Engineer: The target is the amino-acid N-acetyltransferase protein from Halorhabdus.

Target sequence: MPVTIREATGEDVPSLEILRRQAIEDACSDVYDRERFADLVASPDDRLPSAIESDAATVLLAETTITPVSFAIVEDGTIEALYTSPEYQHEGHASALLEDVERLATDRGWSRLEAVAPSVAVGFFEAQGFTPRESARWHGLPGTALRKAIEA

Starting minibinder sequence: MTELEKILKEMKELQKEVEEYFKEGIYTQEKIKKYAEKQKKIFFKFQKVYNELLQKDLSEAESERNEQLYEEFMRVLFKVVELLEEMEKRR

In silico complex, binder last:
Amino acid sequence: MPVTIREATGEDVPSLEILRRQAIEDACSDVYDRERFADLVASPDDRLPSAIESDAATVLLAETTITPVSFAIVEDGTIEALYTSPEYQHEGHASALLEDVERLATDRGWSRLEAVAPSVAVGFFEAQGFTPRESARWHGLPGTALRKAIEA
Amino acid sequence: MTELEKILKEMKELQKEVEEYFKEGIYTQEKIKKYAEKQKKIFFKFQKVYNELLQKDLSEAESERNEQLYEEFMRVLFKVVELLEEMEKRR
Repeated sequence: MPVTIREATGEDVPSLEILRRQAIEDACSDVYDRERFADLVASPDDRLPSAIESDAATVLLAETTITPVSFAIVEDGTIEALYTSPEYQHEGHASALLEDVERLATDRGWSRLEAVAPSVAVGFFEAQGFTPRESARWHGLPGTALRKAIEA
Repeated sequence: MTELEKILKEMKELQKEVEEYFKEGIYTQEKIKKYAEKQKKIFFKFQKVYNELLQKDLSEAESERNEQLYEEFMRVLFKVVELLEEMEKRR
């Protein structure tokens, strides 16, 4: 299904919160301790509205005519969030969004992109050219820090 | 009628319009997009009011009623989105 990539606005926040919740539940519900995971899923992502209003951050989304299917939050060379709807997984939407994030990185003069990912997402980032660097905390849970060099 | 109930009614009215259009069997991207935008604006309104109510000291009964309205709103919203997605697929 064709998608368009654009910057998010405040009107997108409710739909993106649903997308985030669905993606996290689909990918992570069996991986982490249920009580700690439930707090992550149940709470709105305060970062999302603040990032949309910030000049320092960029929120990109990929959407069909009807609904967003993937989004990313990027600030200062860090991918703070990258989520894809479970219904649209394996259609290349997260990959296409990352290509736009890399173009943004080039335009901003960032020499690298960094991310912290839960274990289930490390394979996706590796396939996109990111290299695992060290253990890290993803929303207080076990995760992996990754990095990709960006060529000017 | 409470503000949440008013906005739920708006989404139900949109659901009826979208269901009638779905029955027509021939769809344009312009009209699908128009419905999708309308649904998004109604959802934003509902979520804004719901979040404001969460900041108040509500009785257990009021809180429970608001949660029921939220669940019903989401069911209607997902049905509208489902129909629009099917139209786009068939277009």

Every structure and binding outcome here comes from computation, not from experiment.

What happens when we mutate phenylalanine 78 to asparagine, in the binder's third helix?

Analyst: The mutation is predicted to stabilize the complex. Phe78 rests against the target's Ile18, whereas Asn78 has no lasting contact with the target. The contacts don't explain the gain. With Asn78 carried forward, this becomes the best design so far.

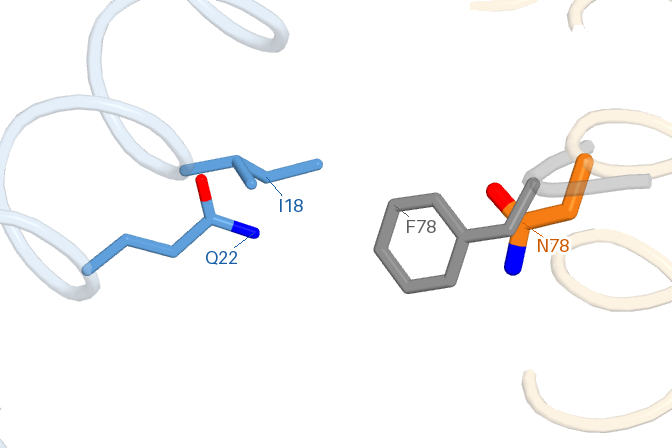
Phenylalanine 78 to asparagine, with the old side chain in gray, the new one in orange, and the target's Ile18 and Gln22 in blue. Throughout, dashed lines are the polar contacts of just the one model drawn; the text follows the consensus of the predictions, so the two can differ.

Engineer: And phenylalanine 44 to glutamine, in the binder's second helix?

Analyst: That is predicted to destabilize the complex greatly, compared with the best design so far. Phe44 lies across the target's Gly10, Glu11 and Pro14, and the glutamine variant has no reliable placement on the target. This arrangement may depend on the ring's broad nonpolar face. Phe44 stays.

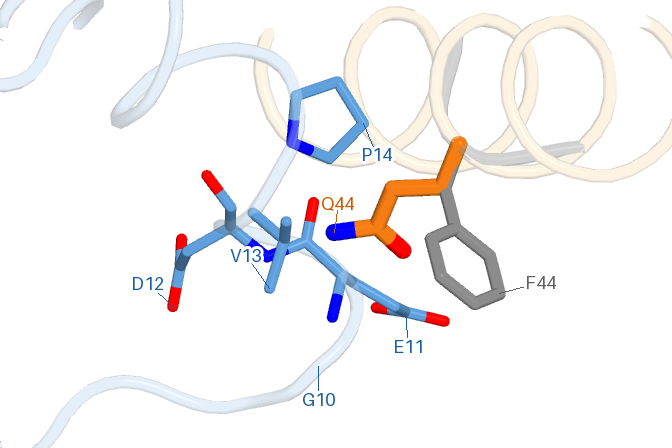
Phenylalanine 44 to glutamine, overlaid on the earlier pose beside target residues Gly10 through Pro14.

Engineer: What about combining glutamine 29 to glutamate, lysine 41 to arginine, glutamine 47 to leucine and glutamate 88 to lysine in the binder?

Analyst: Together they are predicted to destabilize the complex severely, and none is kept. Beforehand, binder Gln29 and Glu88 hydrogen-bond to target Thr65, while binder Lys41, Gln47 and Glu88 touch target Glu11, Pro14 and Ile66, respectively. The variant's position is uncertain, and no single mutation can be blamed.

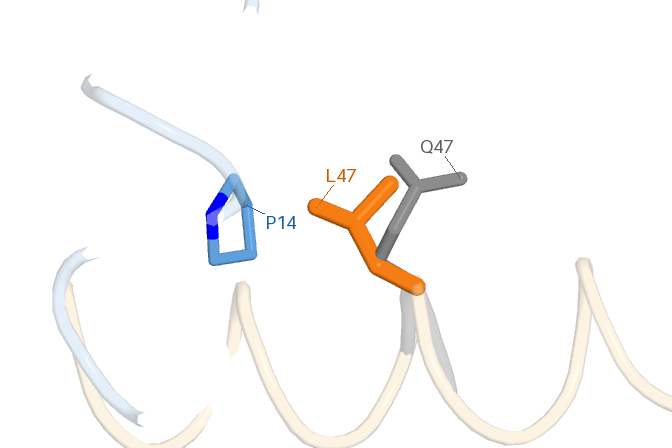
Glutamine 47 to leucine, overlaid on the earlier pose beside target Pro14.

Engineer: How does lysine 40 to glutamine fare, in the binder's second helix?

Analyst: It is predicted to destabilize the complex sharply. Lys40 lies against the target's Glu11 and forms salt bridges with its Asp12 and Glu63, despite the like charge of target Arg6 nearby. Neutral glutamine cannot form salt bridges, which may be why the variant finds no convincing fit.

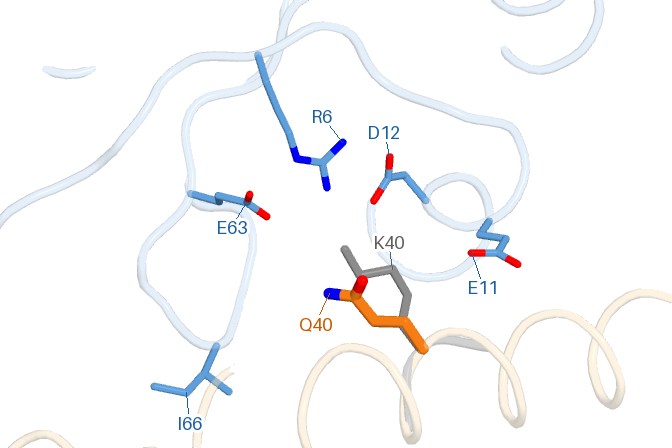
Lysine 40 to glutamine, overlaid on the earlier pose near target Arg6, Glu11, Asp12 and Glu63.

Engineer: Suppose the binder takes isoleucine 7 to valine, glutamine 29 to glutamate, glutamine 39 to asparagine and phenylalanine 44 to arginine.

Analyst: This design is predicted to destabilize the complex greatly and is set aside. Ile7, in the first helix, has no regular partner on the target. Binder Gln29 hydrogen-bonds to target Thr65, binder Gln39 grazes target Ile66, and binder Phe44 covers target Gly10, Glu11 and Pro14. The new contacts can't be read reliably. Losing the ring is a plausible cause, given the glutamine result there, but it isn't isolated here.

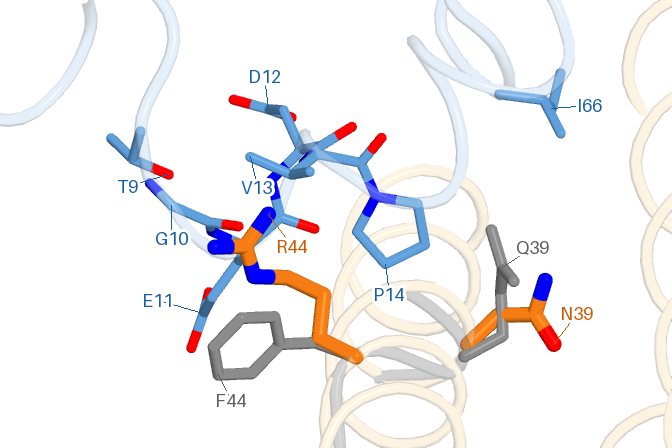
Phenylalanine 44 to arginine and glutamine 39 to asparagine, overlaid on the earlier pose near target Glu11, Pro14 and Ile66.

Engineer: What comes of lysine 33 to glutamate, lysine 41 to arginine, phenylalanine 44 to glutamine and leucine 83 to isoleucine?

Analyst: These are predicted to destabilize the complex strongly, so all are dropped. The binder's Lys33 and Lys41 touch the target's Thr65 and Glu11, respectively, while binder Leu83 has no persistent contact. The variant has no dependable placement. Glutamine at binder position 44 is already damaging alone, so the other mutations are hard to judge.

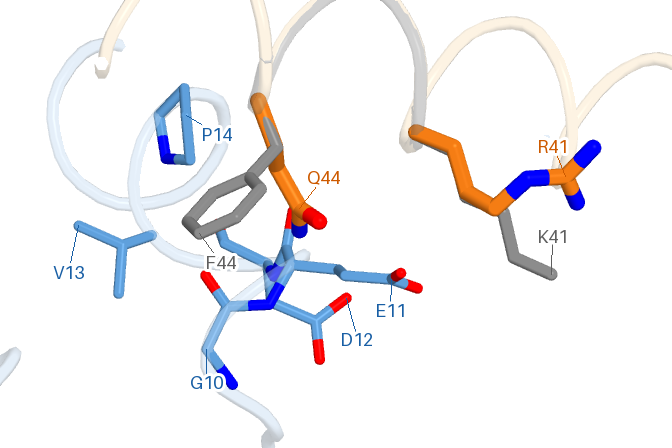
Phenylalanine 44 to glutamine and lysine 41 to arginine, overlaid on the earlier pose along target Gly10 through Pro14.

Engineer: And phenylalanine 43 to tyrosine, in the binder's second helix?

Analyst: That one added hydroxyl is predicted to destabilize the complex severely. Phe43 sits against the target's Pro14 and Ile18, both nonpolar. Tyrosine might bury a polar group there without a partner, or need too much room, though its placement is too uncertain to tell. It is not kept.

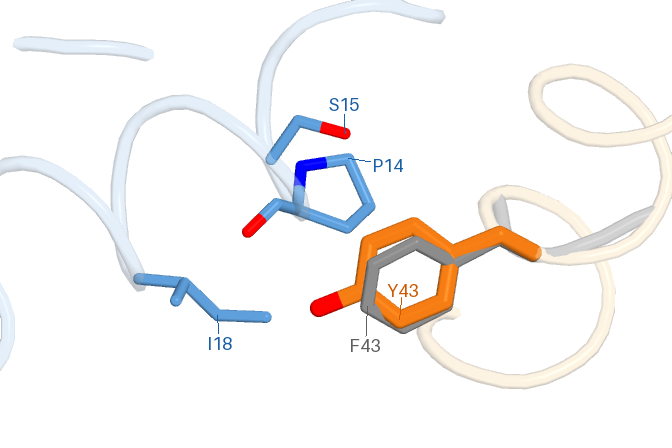
Phenylalanine 43 to tyrosine, overlaid on the earlier pose beside target Pro14, Ser15 and Ile18.

Engineer: What does the binder's lysine 40 to histidine do?

Analyst: Histidine is predicted to destabilize the complex greatly, and its contacts are unresolved. It is shorter than lysine and mostly uncharged at neutral pH, so it probably cannot replace the salt bridges to target Asp12 and Glu63. Lys40 remains.

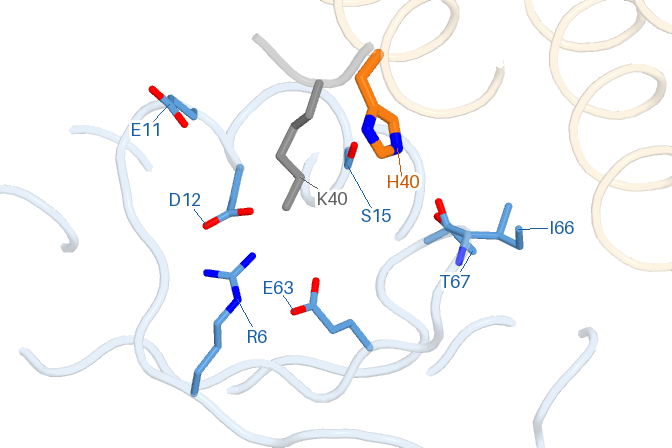
Lysine 40 to histidine, with target residues including Arg6, Glu11, Asp12 and Glu63.

Engineer: Near the end of the binder's third helix, what about glutamate 88 to leucine?

Analyst: The swap is predicted to destabilize the complex sharply and is discarded. Glu88 hydrogen-bonds to target Thr65 and leans on target Ile66. Leucine could in principle suit an isoleucine neighbor, but its side chain cannot make that hydrogen bond. This may be why the variant has no clear position.

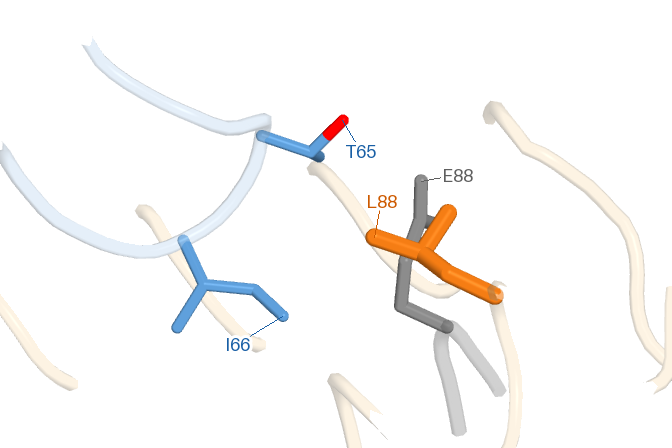
Glutamate 88 to leucine, beside target Thr65 and Ile66.

Engineer: And the binder's lysine 40 to leucine?

Analyst: Leucine is predicted to destabilize the complex strongly, leaving no trustworthy pose. It offers hydrocarbon, as lysine's stem does, but no charge for target Asp12 and Glu63. Glutamine, histidine and leucine all fare poorly here, which suggests that a positive charge on a long side chain matters.

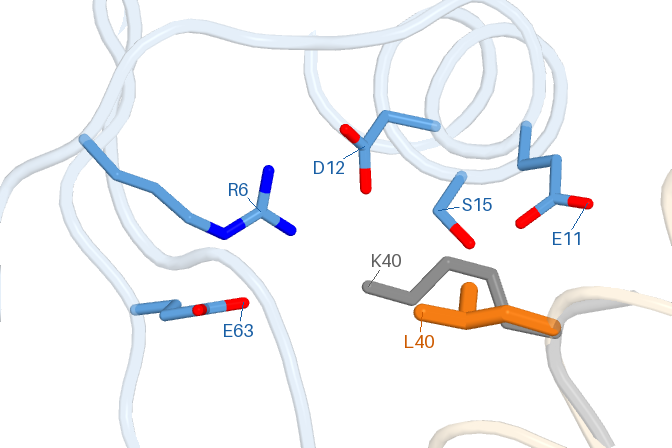
Lysine 40 to leucine, overlaid on the earlier pose near target Arg6, Glu11, Asp12 and Glu63.

Engineer: Take glutamine 15 to arginine, lysine 34 to glutamate, phenylalanine 43 to tyrosine and glutamine 55 to lysine. How does that binder do?

Analyst: The combination is predicted to destabilize the complex greatly, so the best design so far stands. Of the original residues, only Phe43 consistently meets the target, at Pro14 and Ile18. The variant can't be placed with confidence. Tyrosine alone is enough for a large loss, although the charge changes could contribute.

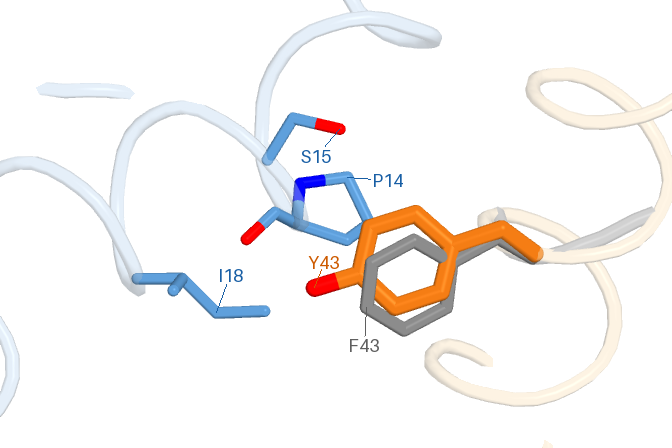
Phenylalanine 43 to tyrosine in the combined design, overlaid on the earlier pose beside target Pro14, Ser15 and Ile18.

Engineer: What about alanine 36 to leucine, in the binder's second helix?

Analyst: It is predicted to destabilize the complex severely. The methyl group of Ala36 nestles against target Ile66. Leucine's contacts are uncertain, but its bulk may hold the helix away from that target loop. Alanine stays.

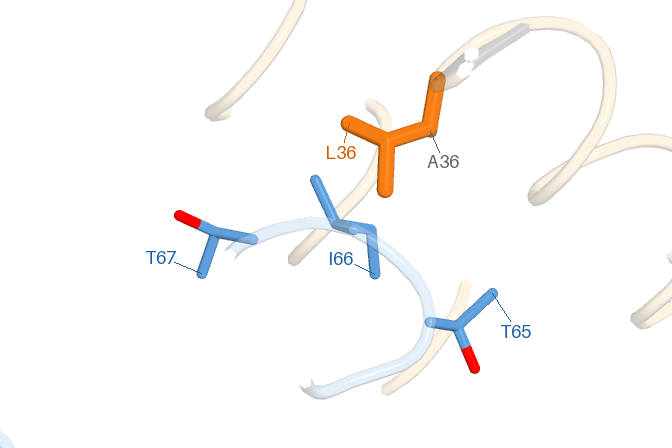
Alanine 36 to leucine, overlaid on the earlier pose beside target Thr65, Ile66 and Thr67.

Engineer: Further along that helix, how does glutamine 47 to isoleucine fare?

Analyst: This mutation is predicted to destabilize the complex strongly and is dropped. Gln47 touches target Pro14, whereas the isoleucine variant has no settled position. Isoleucine branches close to the backbone and may fit less easily than flexible glutamine, though the lost polar group could also matter.

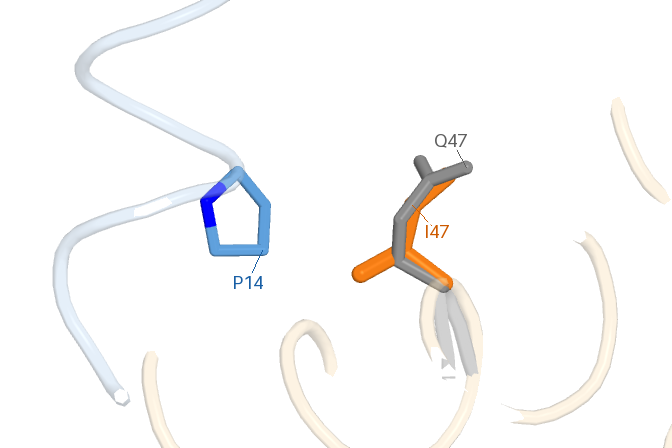
Glutamine 47 to isoleucine, overlaid on the earlier pose beside target Pro14.

Engineer: What if the binder combines alanine 36 to phenylalanine, glutamate 37 to lysine, phenylalanine 43 to tyrosine and glutamine 47 to methionine?

Analyst: As a group, they are predicted to destabilize the complex greatly, and none carries forward. Binder Glu37 has no regular contact, but the other original residues meet target Ile66, Pro14 and Ile18 between them. No credible pose emerges afterward. Tyr43 and the bulk at position 36 are both suspects, so this says little about methionine.

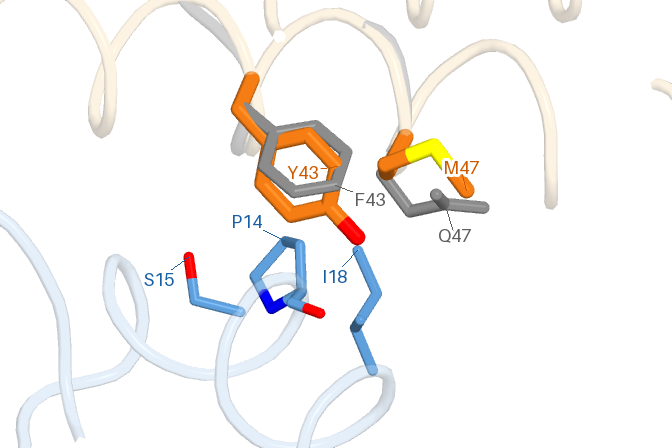
Phenylalanine 43 to tyrosine and glutamine 47 to methionine, overlaid on the earlier pose beside target Pro14, Ser15 and Ile18.

Engineer: And the binder's alanine 36 to serine?

Analyst: Serine is predicted to destabilize the complex sharply, so Ala36 remains. The variant's placement is unreliable, but a hydroxyl would plausibly be a poor substitute for the methyl against target Ile66. Together with leucine, it suggests that this position needs to be both small and nonpolar.

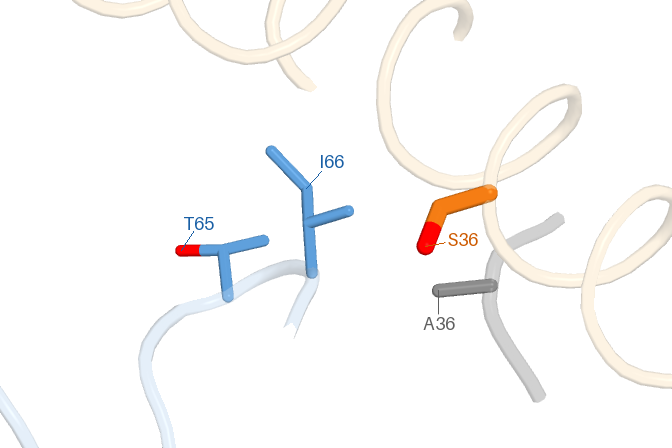
Alanine 36 to serine, beside target Thr65 and Ile66.

Engineer: What does the binder's phenylalanine 43 to isoleucine do?

Analyst: It is predicted to stabilize the complex greatly. Ile43 keeps the contacts with target Pro14 and Ile18 and adds target Ser15, and the binder shifts. Its Gln47 now touches target Glu17, while its Tyr50 and Asn51 hydrogen-bond to target Arg21 and Glu17, respectively. In exchange, binder Gln29 loses its hydrogen bond to target Thr65, and binder Ile32 and Phe44 leave target Ile66 and Gly10. A smaller side chain that is still nonpolar may let the binder settle more favorably along the target helix. With Ile43 and Asn78, this is now the best design so far.

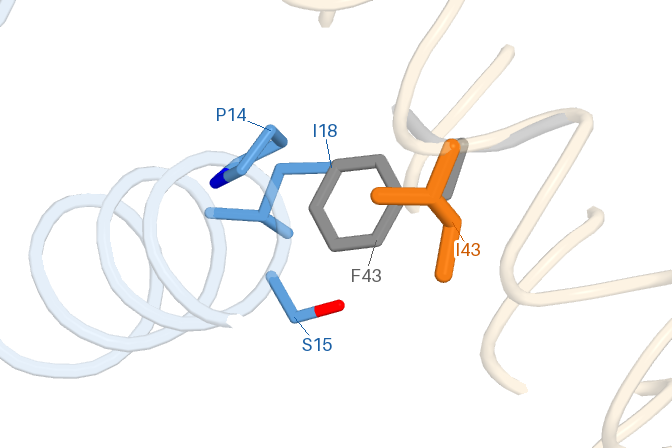
Phenylalanine 43 to isoleucine, with the old binder overlaid on the new pose beside target Pro14, Ser15 and Ile18.

Engineer: How about phenylalanine 44 to glutamine, glutamine 47 to methionine, methionine 74 to valine and valine 81 to isoleucine, across the binder's second and third helices?

Analyst: Together they are predicted to stabilize the complex, and all are kept. Like Phe44, binder Gln44 touches target Pro14, and it adds a hydrogen bond to the backbone of target Glu11. Binder Met47 also stays on Pro14, trading glutamine's contact and hydrogen bond with target Glu17 for contact with target Ile18. Binder Val74 reaches only target Gln22, where methionine also reached Ile18 and Arg21. Binder Ile81 retains valine's partners, target Ile66 and Thr67.

Elsewhere, binder Gln39 gains a hydrogen bond to the backbone of target Ile66, and binder Ile43 loses target Ile18. Binder Glu71 gives up a salt bridge with target Arg21 but also escapes the like charge of target Glu25. No single mutation can take the credit. Gln44 is damaging in the earlier pose, so the shift or its new neighbors may be what accommodates it.

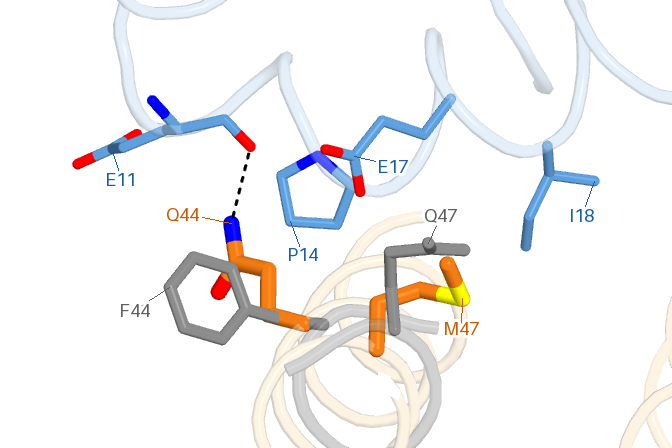
Glutamine 47 to methionine and phenylalanine 44 to glutamine, with target Glu11, Pro14, Glu17 and Ile18.

Engineer: Which design is best overall?

Analyst: That one, carrying Ile43, Gln44, Met47, Val74, Asn78 and Ile81. Relative to the start, these mutations are predicted to stabilize the complex greatly, and the interface is modelled with confidence.

Final sequence: MTELEKILKEMKELQKEVEEYFKEGIYTQEKIKKYAEKQKKIIQKFMKVYNELLQKDLSEAESERNEQLYEEFVRVLNKVIELLEEMEKRR

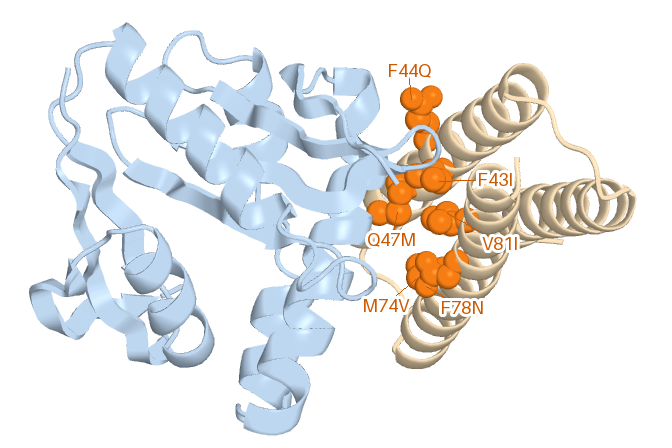
The whole final complex, with the target pale blue, the binder pale orange and side chains that differ from the start as orange spheres.

Engineer: What does this target want from a binder?

Analyst: The predictions favor nonpolar cover for the target's Pro14 and Ile18, shared among binder Ile43, Met47, Tyr70 and Leu77. Around target Ile66, they favor a small Ala36 on the binder, accompanied by its Ile81 and Leu84. Binder position 40 calls for lysine's long, positive side chain, paired with target Asp12.

Polar contacts complete the modelled interface, though none is tested alone. Binder Gln39 and Gln44 hydrogen-bond to the target backbone, binder Tyr50 and Glu67 engage target Arg21, and binder Asn51 and Glu85 hydrogen-bond to target Glu17 and Tyr88.

On the binder, the predictions argue against losing the charge at 40, bulk or polarity at 36, tyrosine at 43, isoleucine at 47 and leucine at 88. Those warnings come from the earlier pose, and as Gln44 shows, a side chain disfavored in one setting can belong to a better design in another.